# Nanobody variants against a bacterial GIY-YIG domain-containing protein

Target, a bacterial GIY-YIG domain-containing protein: MYYVYLLENQDDRSWYIGYSANLKQRVERHQKGDGARTTSRKQNWELIYYEAYKDEQDAKGRERFLKSGSGRKYLKKQLAHHLSSESLTL

Starting nanobody, numbered sequentially rather than by an antibody scheme: QVQLVESGGGMVQPGGSLRLSCAASGFTLIHDHDSWVRRAPGKGPEWVSTISGSGKYTYYADSVKGRFTISRDNAKNTLYLQMNSLKPEDTALYYCARDPIWSDDGPYFEHWGQGTQVTVSS

Co-folded model of the target and the binder:
């Protein structure tokens, strides 16, 4: 199985999207700061969403979609209740 | 729909300073992170700095640490980048963007304004 995943930083609520054939090990590396360079100075990452695909190219295609503006809109709708518990509207 | 408009660019000598502004329409949520990204001639986009929606957390690329300061004024819906000790390598078109998604190959943004040009030349 091939995974596309979304991490949320519990300090600043930023989002990270990645791809892995081994989700648990990849998430653990991000939490140790041994992930991507853009995450290496941040700790306290939480896995909040993932998708699993049998085909690697489908997972990679989905990773590209979720990084796009349309994918971002999809995730905001999919996670609407999670996001609404944190929002502040002025 | 949020719109971001950059201003404050110009020509400056090495060692000089500039302050960029980004006016935002709309409101700020705790997940609405704002960033500065630059594109030098003949190069792809390079992430410069990010600030959290609250303004509590700031992050910088190694190439600009200690020289640039990101800030925001949520009452005015305005993002700032104070650029000090400017170098010729800082010459680029500077964009602001909202809601980055981080990844192994860098952050992704859906909105690119027209940008504001910063030129640092001797």
């Amino acid at each position: 199985m091939y995974y596309v995943y979304l991490l949320e930083n519990q300090d600043d609520r930023s989002w990270y999207i990645g791809y892995s054939a081994n989700l648990k090990q990849r998430v653990e590396r991000h939490q140790k700061g041994d992930g991507a360079r853009t995450t290496s100075r941040k700790q306290n990452w939480e896995l909040i969403y993932y998708e699993a695909y049998k085909d690697e190219q489908d997972a990679k295609g989905r990773e590209r979609f979720l990084k796009s503006g349309s994918g971002r809109k999809y995730l905001k709708k999919q996670l609407a209740h999670h996001l609404s518990s944190e929002s502040l509207t002025l | 729909q949020v719109q971001l408009v950059e201003s404050g660019g110009g020509m400056v000598q090495p060692g000089g300073s500039l302050r960029l502004s980004c006016a935002a329409s709309g409101f700020t949520l705790i997940h609405d992170h704002d960033s500065w990204v630059r594109r030098a001639p003949g190069k792809g986009p390079e992430w410069v700095s990010t600030i959290s929606g609250s303004g509590k957390y700031t992050y910088y690329a190694d190439s600009v640490k200690g020289r640039f300061t990101i800030s925001r004024d949520n009452a005015k819906n305005t993002l700032y980048l104070q650029m000090n000790s400017l170098k010729p390598e800082d010459t680029a078109l500077y964009y602001c963007a909202r809601d980055p998604i981080w990844s192994d190959d860098g952050p992704y943004f859906e909105h690119w304004g027209q940008g504001t040009q910063v030129t640092v030349s001797s």

All structures and outcomes here are computed predictions, with no experimental confirmation.

## 1. P100->A

The variant P100->A shows a gain in predicted affinity and becomes the baseline. In CDR3, proline only grazes target W15, and alanine only grazes target R72. Elsewhere, binder K65 is no longer near the like charge of target R41, and binder I101 loses contact with target R72. These contacts explain little; removing the proline ring may let the loop settle more comfortably.

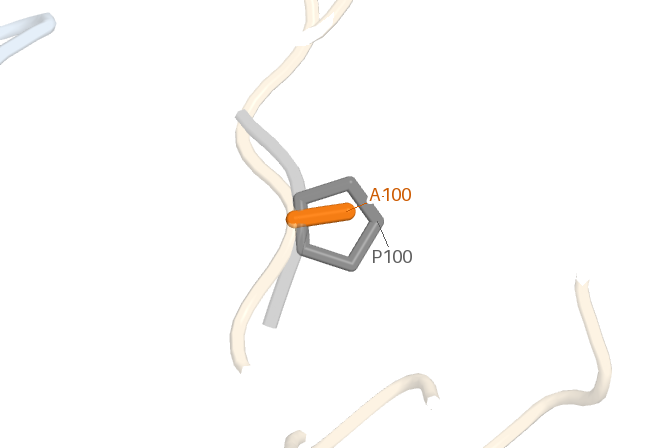
P100->A, with the old side chain gray and the new one orange; target residues, blue in close-ups, are too distant to be drawn here. Only one of the repeated predictions is pictured each time, with dashes for its possible hydrogen bonds; only those that persist from model to model count as bonds in the text.

## 2. A100->F

Introducing A100->F decreases predicted affinity, so alanine stays. Alanine barely reaches target R72, and the phenylalanine variant cannot be placed reliably on the target. Since alanine outperforms both proline and phenylalanine, this position probably suits a small residue that leaves the backbone unconstrained.

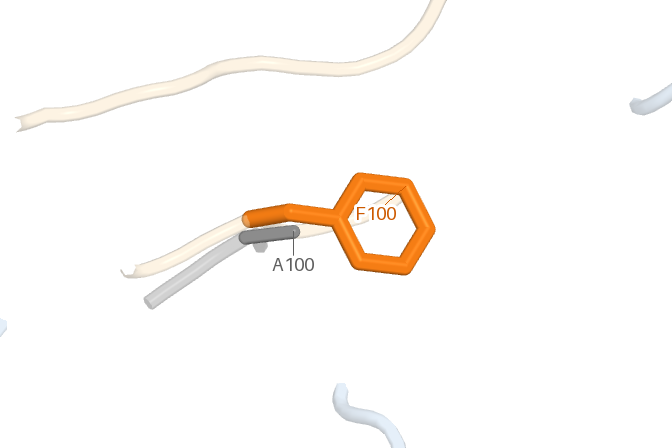
A100->F, with no target residue near enough to be drawn.

## 3. Y108->T

The binder with Y108->T is predicted to be comparable to the baseline, and the swap is not kept. In CDR3, tyrosine rests against target K67, whereas threonine hydrogen-bonds to that residue's backbone and, through its own backbone, to target R72. Binder D99 and I101 gain contacts with target R72, but losses include the bond from binder H31 to target E8. The changes appear to cancel, and the aromatic ring seems dispensable.

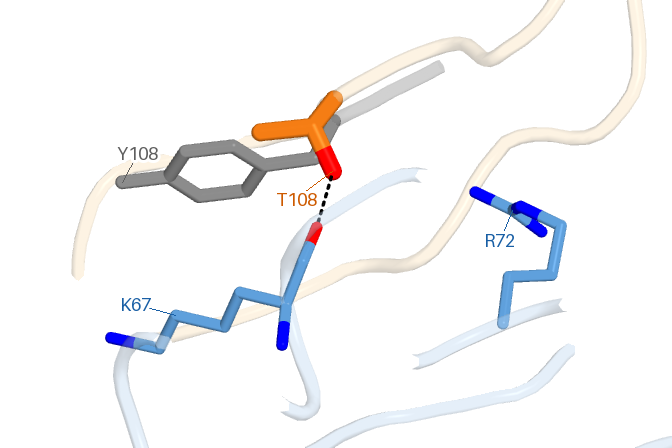
Y108->T beside target K67 and R72.

## 4. I101->L + Y108->W

The binder bearing I101->L + Y108->W is predicted to engage the target far less tightly than the baseline, which stands. Binder I101 normally nestles against target W15, I17 and K67, with binder Y108 also against that lysine. The variant has no dependable binding geometry. Leucine's different branching may fit this largely hydrophobic patch poorly, or tryptophan may be too bulky; the trial cannot separate them.

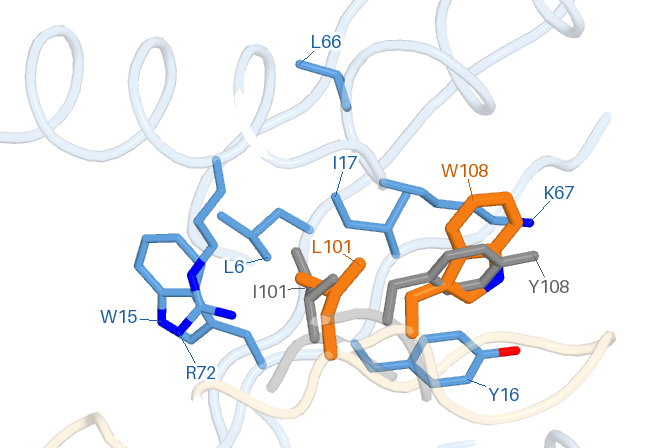
I101->L + Y108->W among target residues including W15, I17, K67 and R72.

## 5. H31->I

Following H31->I, the binder is expected to bind about as strongly as before, and histidine stays. This CDR1 histidine hydrogen-bonds to target E8 and E86, lies against R13, L83 and E86, and bonds through its backbone to R72. Isoleucine instead contacts target W15, K76 and L83. Nonpolar contact plausibly compensates for the lost hydrogen bonds.

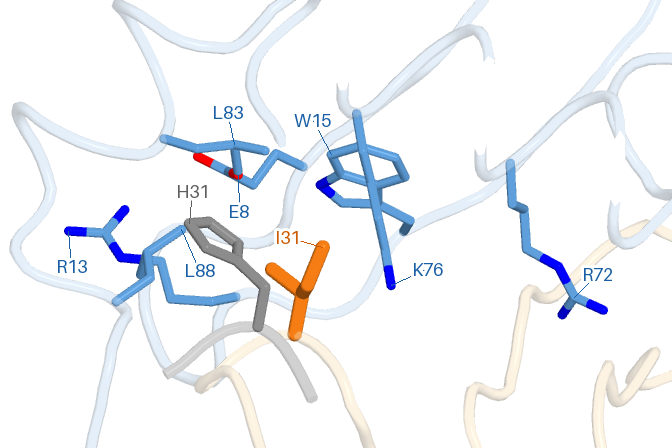
H31->I with target residues including E8, R13, W15, K76 and L83.

## 6. H31->Q

The variant H31->Q roughly matches the baseline in predicted affinity and is not adopted. Of histidine's contacts, glutamine retains only the one with target L83, and binder W102 also loses touch with target T38. The contacts do not explain the tie, although it suggests that histidine's hydrogen bonds add little net benefit.

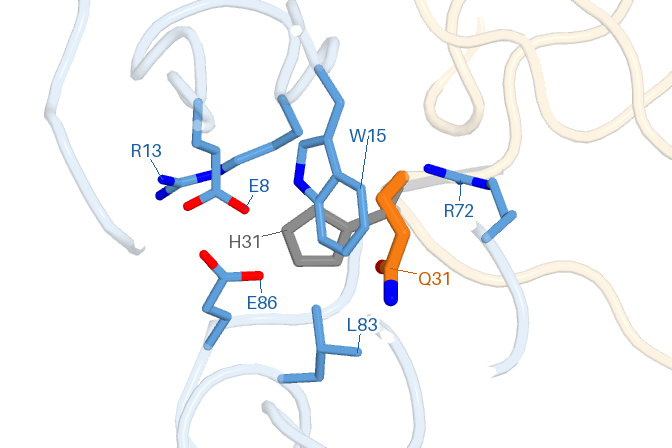
H31->Q with target residues including E8, R13, L83 and E86.

## 7. H33->K + Y108->Q

Introducing H33->K + Y108->Q sharply decreases predicted affinity, and neither swap is kept. In CDR1, H33 hydrogen-bonds to the backbone of target D12 and sits against target D12 and S14, while binder Y108 meets target K67. No convincing complex emerges for the variant. Tolerance of threonine at position 108 casts suspicion on the lysine, but neither swap is isolated.

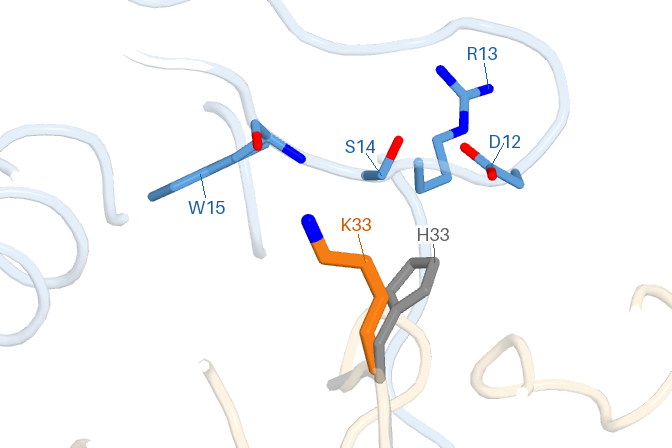
H33->K, with the variant laid onto the baseline's pose, near target D12, R13, S14 and W15.

## 8. S103->Y

The binder with S103->Y is a far weaker predicted hit than the baseline and is set aside. This CDR3 serine hydrogen-bonds to target K67 and the backbone of target I17, while its own backbone bonds to target T38. With tyrosine, the binder's placement becomes uncertain. A large ring probably cannot fit where the small hydroxyl group sits.

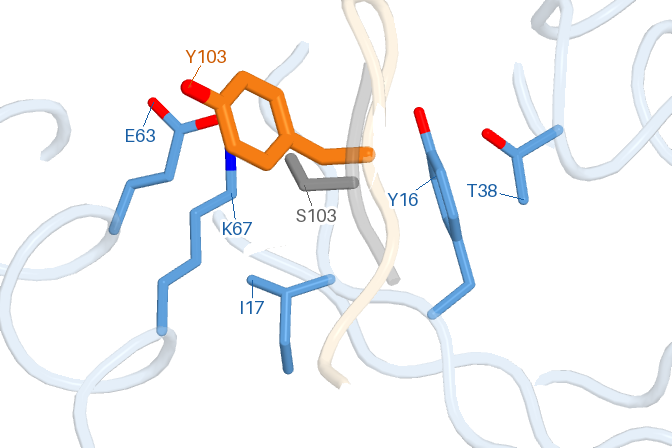
S103->Y amid target Y16, I17, T38, E63 and K67.

## 9. S103->T + G106->H

The binder bearing S103->T + G106->H is modelled as engaging the target far less tightly, so the baseline holds. Binder S103 bonds to target I17, T38 and K67, and nearby binder G106 just brushes target T38. The variant yields no trustworthy contacts. Threonine keeps a hydroxyl but adds a methyl group, while histidine adds bulk and removes glycine's backbone freedom. Either could disturb CDR3.

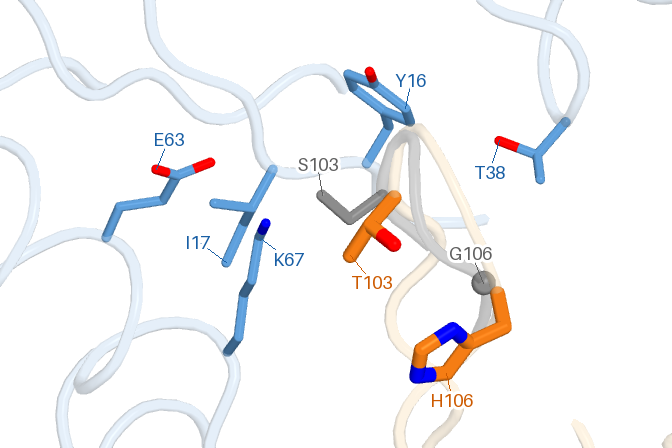
S103->T + G106->H near target Y16, I17, T38, E63 and K67.

## 10. I30->W + H33->A

Following I30->W + H33->A, the binder is expected to bind more weakly, and both CDR1 swaps are dropped. Binder I30 leans on target R13, and binder H33 on target D12 and S14; neither replacement makes a consistent contact. The binder shifts, gaining CDR3 contacts with target W15 and R72 while its H31 loses target E8, R13 and L83. A loosened CDR1 probably accounts for the loss, though either swap could cause it.

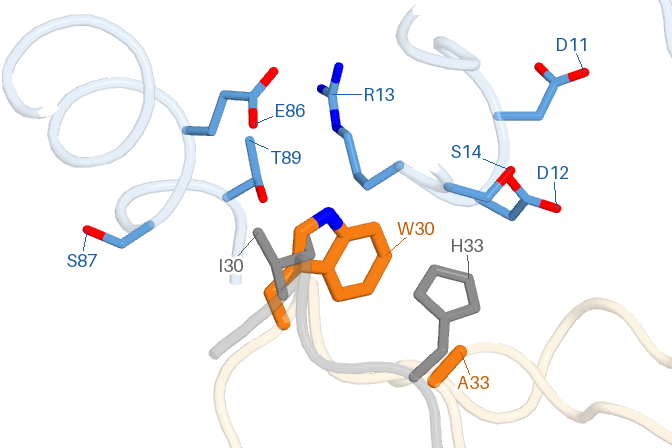
I30->W + H33->A with target residues including D12, R13, S14 and E86.

## 11. D99->K + D104->E

The variant D99->K + D104->E shows a large loss in predicted affinity and is not retained. In CDR3, D99 lies against target R72 and forms a salt bridge with target K76, while the backbone of binder D104 bonds to target Y16. The variant finds no reliable docking position. Lysine would plausibly be repelled by those basic neighbors, although the longer acid at 104 may contribute.

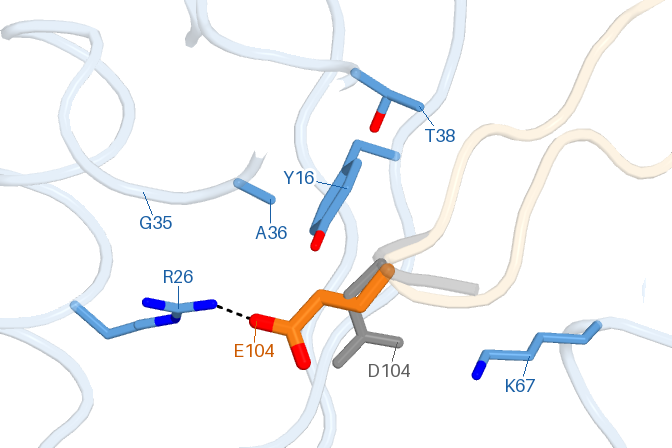
D104->E with target residues including Y16, R26, A36 and T38.

## 12. H33->Y

Introducing H33->Y greatly decreases predicted affinity, so histidine remains. Its fit against target D12 and S14, including the bond to the D12 backbone, gives way to a poorly defined complex. Aromatic character alone seems insufficient. A need for histidine's particular size and hydrogen-bonding geometry would also fit the paired lysine and alanine results.

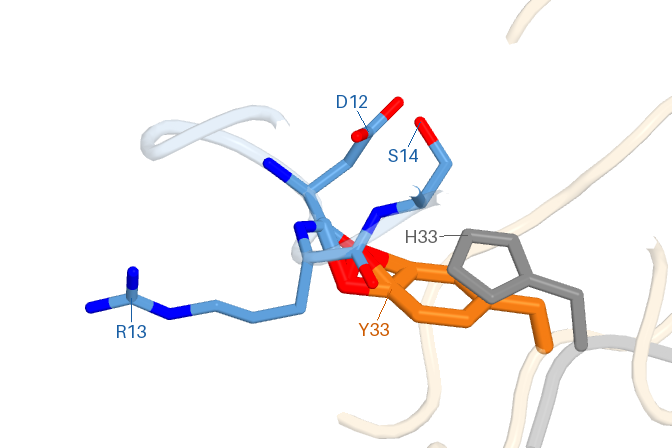
H33->Y beside target D12, R13 and S14.

## 13. S103->K

The binder with S103->K is predicted to be a much weaker hit, leaving the baseline unchanged. Serine bonds to target I17, T38 and K67, whereas the lysine variant cannot be positioned with confidence. Repulsion from target K67 may matter, but limited space better covers lysine, tyrosine and the paired threonine together.

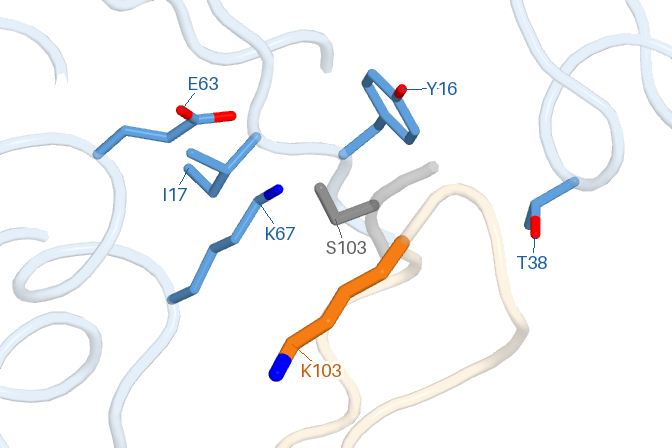
S103->K amid target Y16, I17, T38, E63 and K67.

## 14. S54->D + Y108->D

The binder bearing S54->D + Y108->D is predicted to engage the target more tightly and becomes the baseline. Position 54 in CDR2 makes no persistent contact before or after, while position 108 moves from target K67 to S68. Binder F27 and I101 gain contacts with target T89 and R72, respectively, although binder S103 loses its bonds to target I17 and K67.

Added negative charge may suit the basic target stretch from K67 to K76. Position 108 is the one touching it, but the gain belongs to the pair.

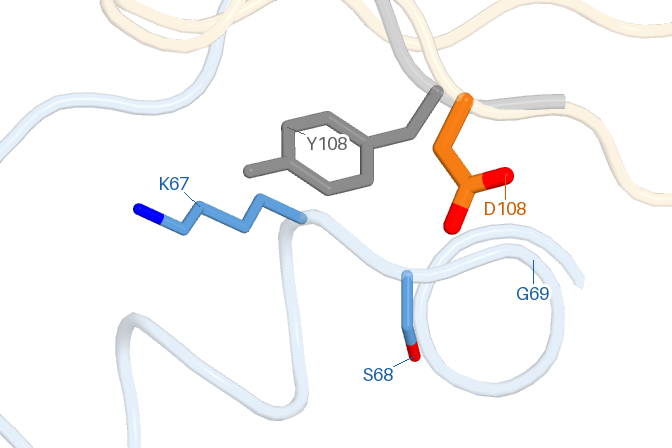
Y108->D beside target K67, S68 and G69.

## 15. Y59->R

Following Y59->R, the binder is expected to bind far more weakly, so tyrosine stays. This CDR2 residue hydrogen-bonds to target D12 and rests on target K42. With arginine, no credible arrangement emerges. Although arginine could in principle pair with the aspartate, it removes the ring and may bring positive charge too near the lysine.

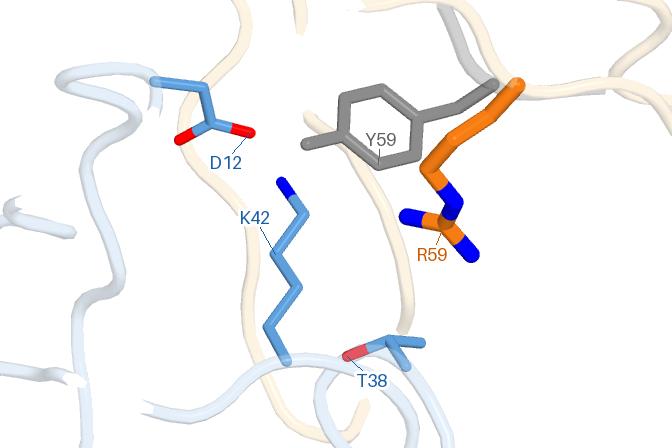
Y59->R near target D12, T38 and K42.

## 16. D32->E

The variant D32->E shows a loss in predicted affinity and is discarded. In CDR1, aspartate has no stable target contact, whereas the longer glutamate forms a salt bridge with target K76. Other polar contacts appear too, including a bridge from binder D104 to target R26. However, the backbones of binder H31 and A100 lose their bonds to target R72, and binder F27 leaves target T89. The new salt bridges may come at the expense of a better overall fit.

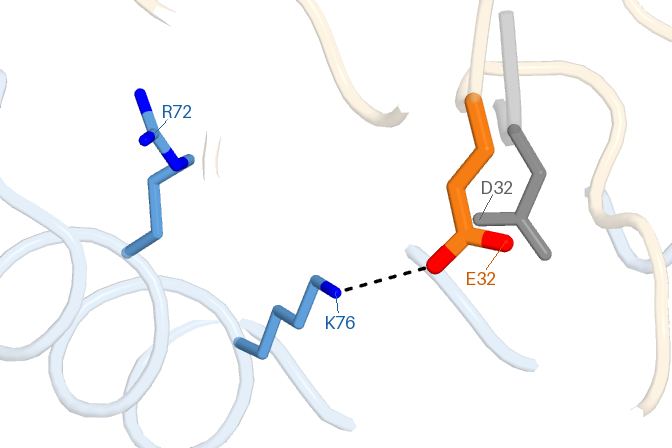
D32->E beside target R72 and K76.

## 17. I30->L + H31->I

Introducing I30->L + H31->I steeply decreases predicted affinity, and the baseline stands. Binder I30 and H31 both touch target R13, and the histidine also reaches target E8, R72, L83 and E86. The variant's binding mode is unresolved. H31->I alone is neutral on an earlier baseline, which points toward leucine, though the combination or the changed background could be responsible.

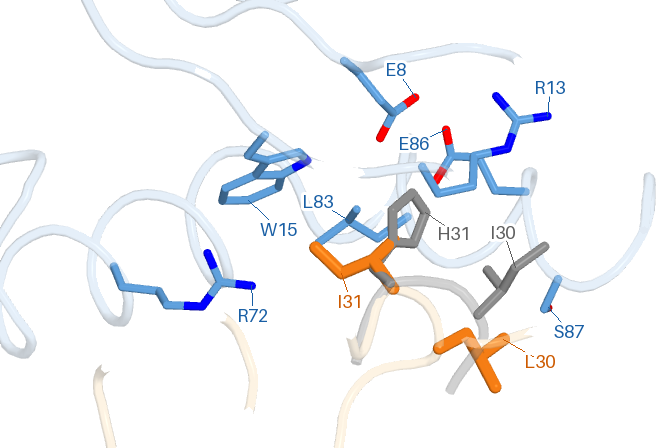
I30->L + H31->I with target residues including E8, R13, R72, L83 and E86.

## 18. E110->A

The binder with E110->A is a stronger predicted hit than the baseline, and the swap is kept. In CDR3, glutamate touches target K73 and forms a salt bridge with target K76; alanine sits against target R72 and K73. Binder D32 now pairs with target K76 and binder I30 meets target L90, while binder F27 and N74 lose contacts with the target's tail. The smaller side chain may fit better while freeing the lysine for another acidic partner.

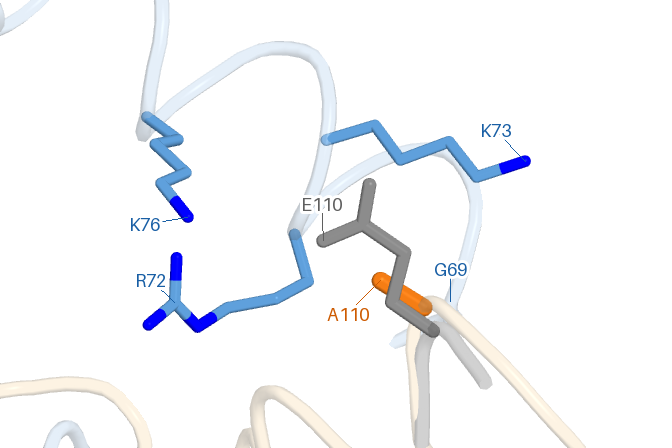
E110->A near target G69, R72, K73 and K76.

## The overall best design

The best design carries S54->D + P100->A + Y108->D + E110->A. Its predicted binding is far better than the start's, and its interface is confidently modelled.

Final sequence: QVQLVESGGGMVQPGGSLRLSCAASGFTLIHDHDSWVRRAPGKGPEWVSTISGDGKYTYYADSVKGRFTISRDNAKNTLYLQMNSLKPEDTALYYCARDAIWSDDGPDFAHWGQGTQVTVSS

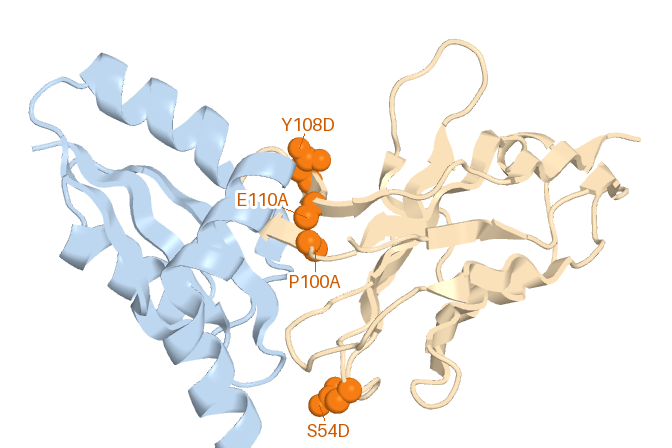
The whole final complex, with the target pale blue, the binder pale orange and side chains that differ from the start as orange spheres.

## What this target wants from a binder

The predictions favor a closely fitted CDR3. Binder I101 supplies a branched hydrophobic side chain against target W15 and I17, binder W102 pairs its backbone with that strand and rests on target Y16, and binder S103 stays small and polar. Alanine is preferred at binder positions 100 and 110.

Around target D12 and R13, the predictions favor retaining the binder's hydrophobic I30 and the hydrogen-bonding rings of H33 and Y59. Binder position 31 is more permissive, accepting isoleucine or glutamine as single swaps.

The target's basic stretch appears to suit well-placed acids: binder D32 and D99 pair with target K76, binder D105 pairs with target K67, and binder D108 meets target S68 and the G69 backbone. A salt bridge is no guarantee, since glutamate ranks below aspartate at binder position 32 and below alanine at 110.

In the binder, the predictions disfavor bulk at 100 or 103, tyrosine at 33 and arginine at 59. Paired swaps also suggest caution with lysine at 33 or 99, and even with leucine in place of isoleucine at 30 or 101.